Researcher: The target is a DUF1934 domain-containing protein from Bhargavaea: MNGGIQMNIPEEGRAVSIRLVTTVRQPGEKPFRNFIRAEGQLIEKAGKTYLSFKETADGQEIRTMVRLGHEEGLIMRNGDVSMRLPLVPGERREGRYGNGSMDLPLTVKTDSVRYEPGSQGRFAAAYDLLSGSETVGTYDVEFIYSEGKA

The starting nanobody, numbered sequentially along its chain, is: QVQLVESGGGLVQAGDSLRVSCAGSGFDMSMYSTGWFRQAPGKEREFVASIPLGGLIFYADSVRGRFTISRDNAESMMYLQMNSLKPEDTAVYYCAAGSPLIRRIGNVKSWDYWGQGTQVTVSS

Modeller: All structures and binding changes here are computed predictions, not observations.

Researcher: Does Leu56Arg, in CDR2, make the binder less effective?

Modeller: Yes, it is predicted to be far less effective. Leu56 lightly touches the target's Thr22, Asn34 and Tyr139, while the variant has no reliable pose. A long, charged side chain probably suits that spot poorly.

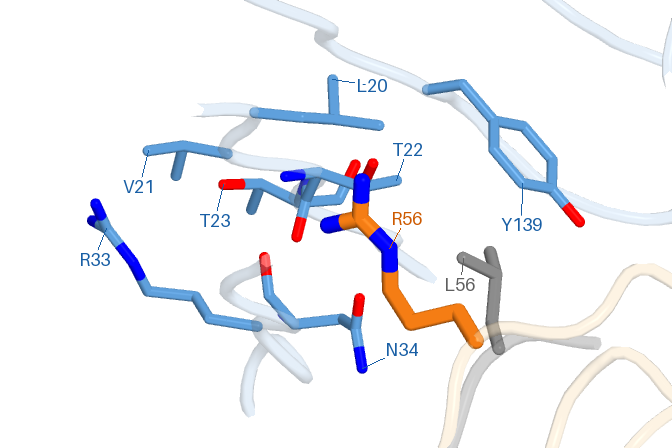
Leu56Arg overlaid on the earlier pose near target Thr22, Asn34 and Tyr139, with the old side chain gray, the new one orange and target residues blue. In every panel, a dashed line is a polar contact in that particular model; some don't hold up in repeat predictions, and the text doesn't count them.

Researcher: Is Arg104Glu, in CDR3, likely to harm binding?

Modeller: Yes, the predicted harm is large. Arg104 hydrogen-bonds to the backbone of target Pro27 and rests against Glu29. The variant cannot be placed with confidence, perhaps because the two glutamates repel each other.

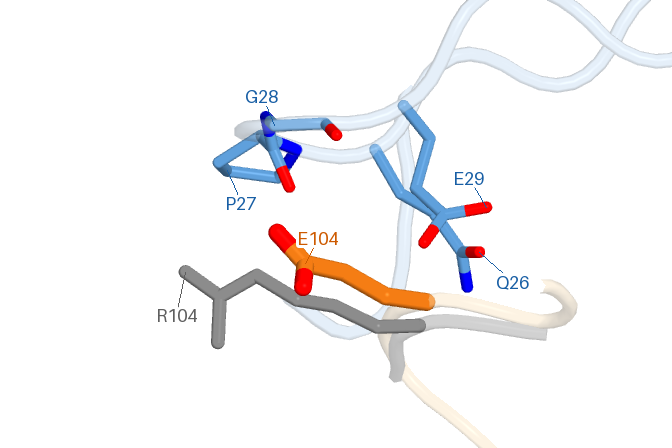
Arg104Glu overlaid on the earlier pose, beside target Pro27 and Glu29.

Researcher: I need something at least as good as the best design so far. Does Ile102Tyr, in CDR3, clear that bar?

Modeller: No, it is predicted to fall far short. Ile102 makes a backbone hydrogen bond to target Gln26, and with tyrosine the pose becomes uncertain. The ring may be too bulky, though the contacts don't establish that.

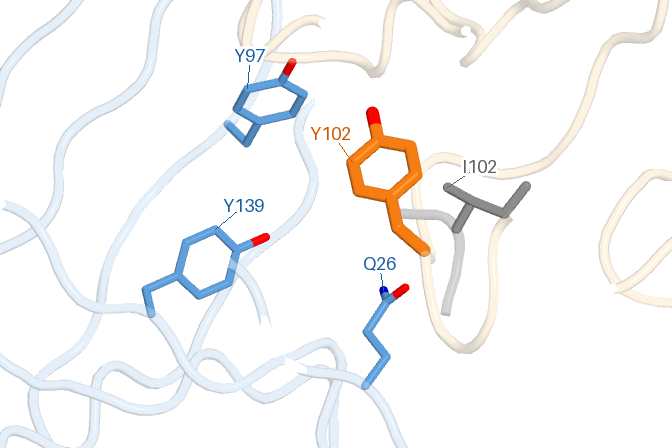
Ile102Tyr overlaid on the earlier pose, near target Gln26, Tyr97 and Tyr139.

Researcher: Do Ser30Thr and Met31Phe together, in CDR1, weaken the binder?

Modeller: No, predicted binding is about the same. Thr30 rests on target Asp80, which serine only brushed. Phe31 keeps methionine's contacts with target Val81, Asn99 and Met102 but loses Gly98, and binder Asp28 loses its hydrogen bond to Asn99. Gains and losses may cancel, and neither change is kept.

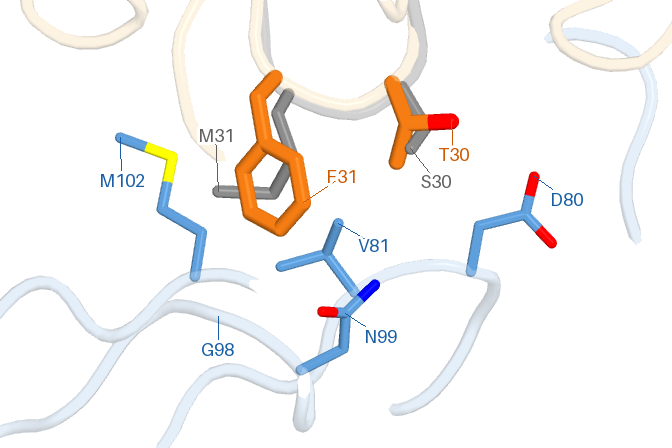
Ser30Thr and Met31Phe with target Asp80, Val81, Asn99 and Met102.

Researcher: Is Ile57Pro, in CDR2, an upgrade?

Modeller: No, it's a predicted downgrade. The backbone hydrogen bond to target Asn34 survives, so the contacts don't explain it. Proline's rigid ring may strain this stretch.

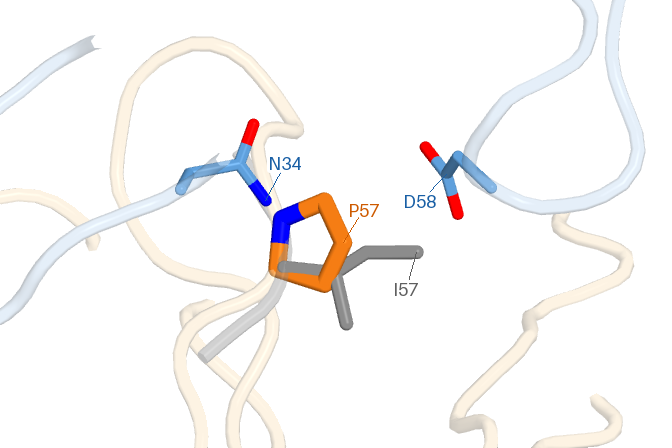
Ile57Pro beside target Asn34 and Asp58.

Researcher: Does Ile57Lys gain or lose affinity?

Modeller: It gains predicted affinity and becomes the best design so far. Lysine keeps the backbone bond to target Asn34 and adds a salt bridge to Asp58, the likely source of the gain. Binder Arg104 also settles against target Pro27.

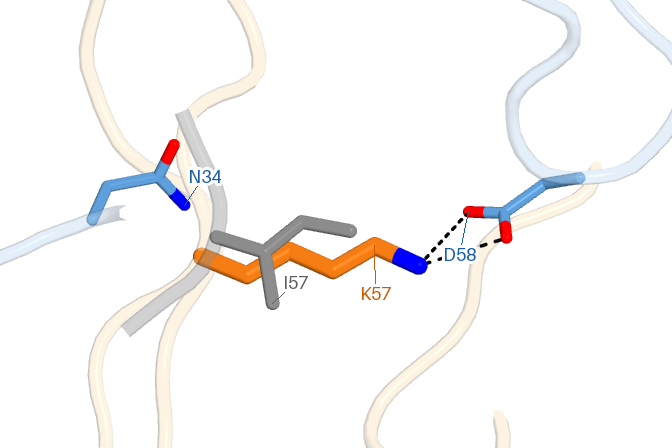
Ile57Lys beside target Asn34 and Asp58.

Researcher: Does Ile105Phe, in CDR3, make that design less effective?

Modeller: Yes, in the prediction it does. Phenylalanine keeps isoleucine's backbone bond to target Gln26 and its packing against Gln26 and Phe32, and even reaches Val24. The contacts leave the loss unexplained.

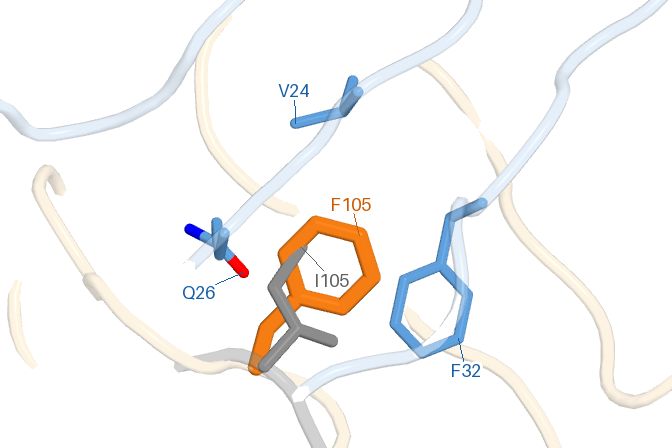
Ile105Phe among target Val24, Gln26 and Phe32.

Researcher: Is Arg104Ser likely to be harmful?

Modeller: No, it is predicted to be neutral, and arginine stays. Serine trades arginine's packing and its bond to target Pro27 for a hydrogen bond to Glu29, which the backbone of binder Ile105 now also bonds. This suggests glutamate's problem was its negative charge more than the missing arginine.

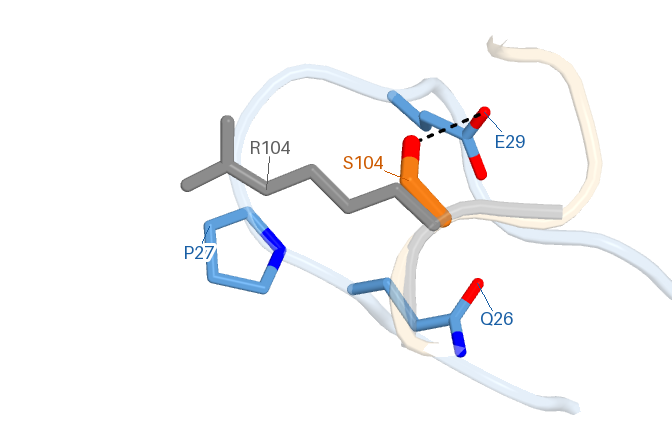
Arg104Ser beside target Pro27 and Glu29.

Researcher: Does Pro52Phe, in CDR2, at least match the best design so far?

Modeller: Yes, it is predicted to surpass it, and is carried forward. Proline has no consistent target contact, whereas phenylalanine grazes the target's Val24, Gln26, Val136 and Tyr139. Binder Arg104 stops packing against target Pro27. The ring may fill a largely hydrophobic gap, but such light contacts are weak evidence.

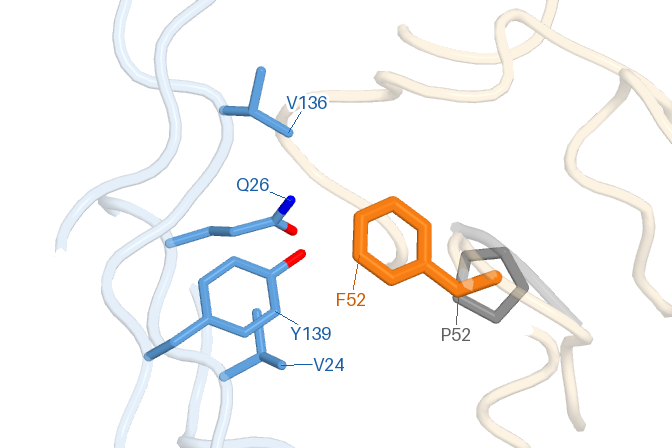
Pro52Phe near target Val24, Gln26, Val136 and Tyr139.

Researcher: Does Leu56Gly make it a weaker binder?

Modeller: Yes, far weaker by prediction. In this design Leu56 sits against target Thr22 and Asn34, while glycine only skims Asn34. Removing the side chain probably leaves a hole and loosens the loop.

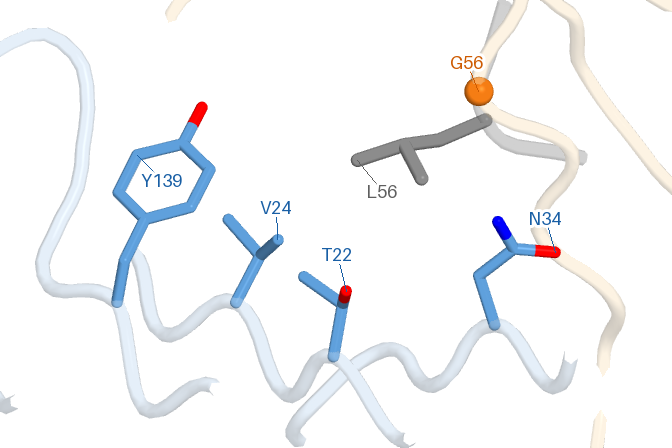
Leu56Gly near target Thr22 and Asn34.

Researcher: Is Met31Gln an upgrade?

Modeller: No, it's a large predicted downgrade. Met31 now nestles among target Val81, Tyr97, Gly98, Asn99, Met102 and Leu104. Glutamine keeps only Met102 and adds a hydrogen bond to Ser101. Despite new contacts elsewhere, binder Asp28 and Asn73 lose their hydrogen bonds, and Leu56 slips off target Asn34. This patch seems to need a hydrophobic side chain.

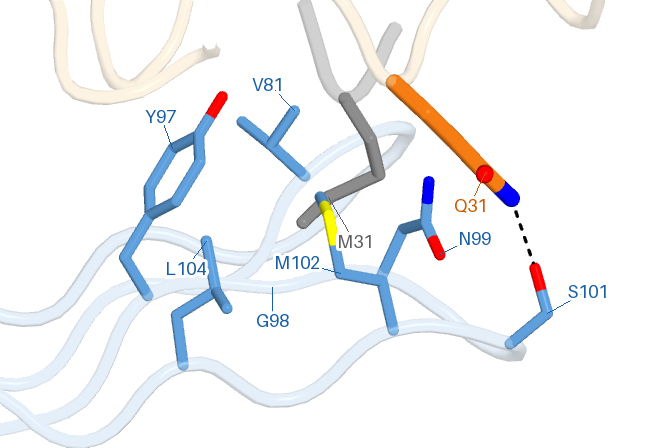
Met31Gln with target Val81, Tyr97, Ser101, Met102 and Leu104.

Researcher: Does Leu56Asn gain or lose affinity?

Modeller: It loses a great deal of predicted affinity. Asparagine is close to leucine in size, yet makes only glancing contact with target Thr22 and Asn34, where leucine packs. Leucine's nonpolar surface appears to matter.

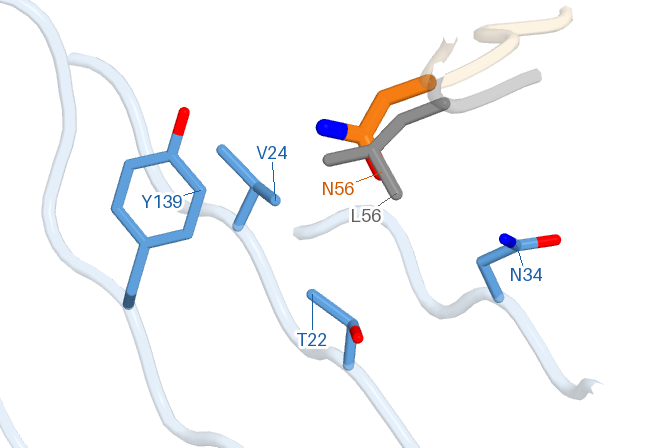
Leu56Asn near target Thr22 and Asn34.

Researcher: Do Leu101Phe and Ile102Leu together, in CDR3, make the binder less effective?

Modeller: No, the pair is predicted to be more effective and joins the best design so far. Phe101 keeps leucine's contacts with target Leu104, Leu106 and Val136 and extends to Ser131. Leu102 retains the backbone bond to target Gln26, while binder Arg104 loses its bond to Pro27. A broader ring plausibly suits that hydrophobic surface, but neither change can be credited alone.

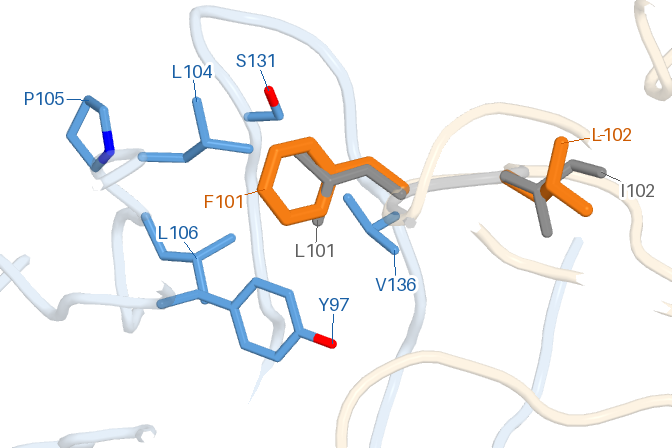
Leu101Phe and Ile102Leu with target Leu104, Leu106, Ser131 and Val136.

Researcher: Are Phe52Leu and Phe58Gly together, in CDR2, likely to be harmful?

Modeller: No, they come out about neutral in the prediction, and aren't kept. Phe58 lies across target Val24, Phe32, Arg33 and Asn34, whereas glycine just brushes Phe32. Position 52 shifts from target Val136 to Phe32, and binder Leu56 gains Tyr139. Binder Phe47 leaves Phe32, and CDR3 rearranges its contacts. The repacking may offset the lost ring.

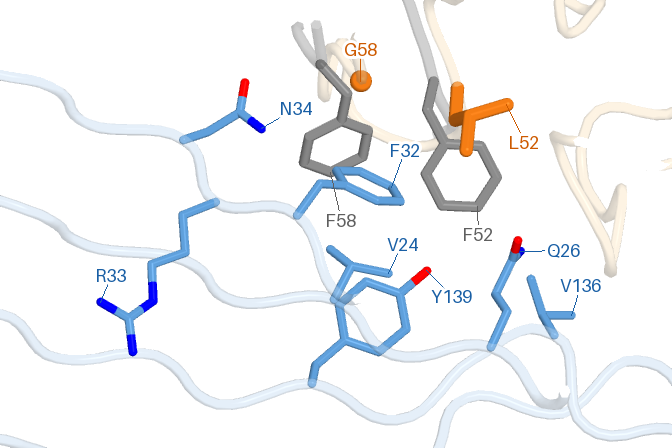
Phe52Leu and Phe58Gly with target Val24, Phe32, Asn34 and Val136.

Researcher: Does Leu56Gly clear the bar now that CDR3 has changed?

Modeller: No, it is again predicted to fall far short. Leucine still packs against target Thr22 and Asn34, and without it no dependable pose emerges. The CDR3 changes apparently cannot compensate.

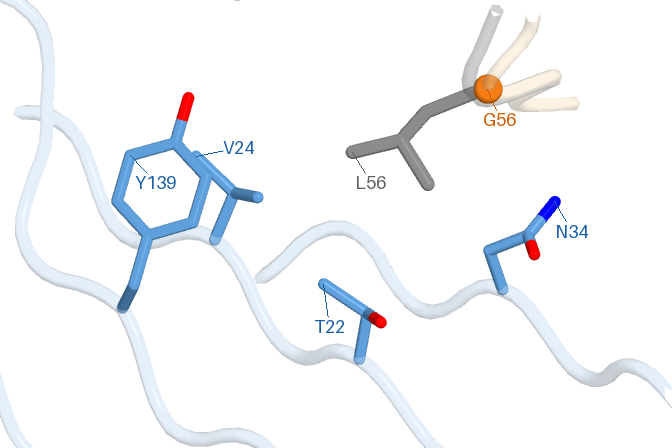
Leu56Gly overlaid on the earlier pose, near target Thr22 and Asn34.

Researcher: Does Gly54Glu, in CDR2, weaken the binder?

Modeller: Yes, predicted binding is weaker. Glycine sits lightly against target Arg77, Met83 and Tyr97. Glutamate contacts Ile62, Gly79 and Val81, hydrogen-bonds to the backbone of Asp80, and bonds to Tyr97 through its own backbone. Burying a charge among hydrophobic residues may cost more than those contacts return.

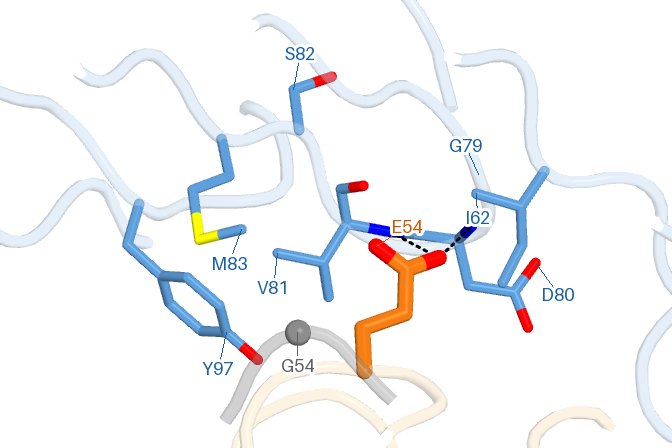
Gly54Glu among target Ile62, Asp80, Val81 and Tyr97.

Researcher: Is Lys57Glu an upgrade?

Modeller: No, it's a large predicted downgrade. The backbone bond to target Asn34 remains, but lysine's salt bridge to Asp58 is gone, probably replaced by repulsion. Binder Arg71 forms its own salt bridge to Asp58 and Leu53 gains packing, while Leu56 loses target Thr22.

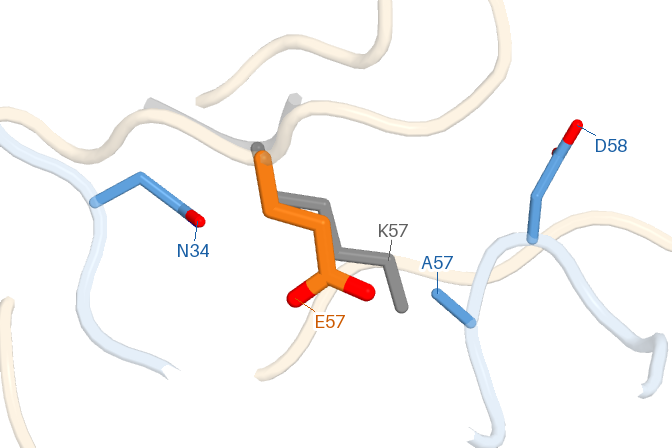
Lys57Glu beside target Asn34 and Asp58.

Researcher: Which design is best overall?

Modeller: The one carrying Pro52Phe, Ile57Lys, Leu101Phe and Ile102Leu. It has a confidently modelled interface and is predicted to bind far better than the start.

Its sequence is: QVQLVESGGGLVQAGDSLRVSCAGSGFDMSMYSTGWFRQAPGKEREFVASIFLGGLKFYADSVRGRFTISRDNAESMMYLQMNSLKPEDTAVYYCAAGSPFLRRIGNVKSWDYWGQGTQVTVSS

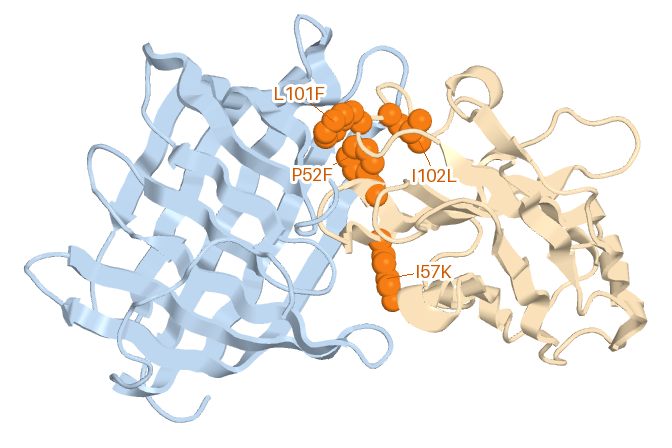
The final complex, with the target pale blue, the binder pale orange and the changed side chains as orange spheres.

Researcher: What does this target want from a binder?

Modeller: The predictions favor hydrophobic side chains on its nonpolar patches: binder Met31 against target Val81, Tyr97 and Met102, Leu56 against Thr22 and Asn34, Phe52 against Val136, and Phe101, alongside Leu102, against Leu104 and Leu106. They also favor a positive charge at binder position 57, facing target Asp58.

The binder's CDR3 backbone hydrogen-bonds to target Gln26 and Glu29, and its Arg103 pairs with Glu134. Binder Phe58 covers target Phe32, though its loss is tolerated together with Phe52Leu.

In the binder, the predictions argue against glutamate at 54, 57 or 104, proline at 57, glutamine at 31, and arginine, asparagine or glycine at 56. Aliphatic side chains fare better than the aromatic ones tried at 102 and 105, and extra contacts alone do not ensure better predicted binding.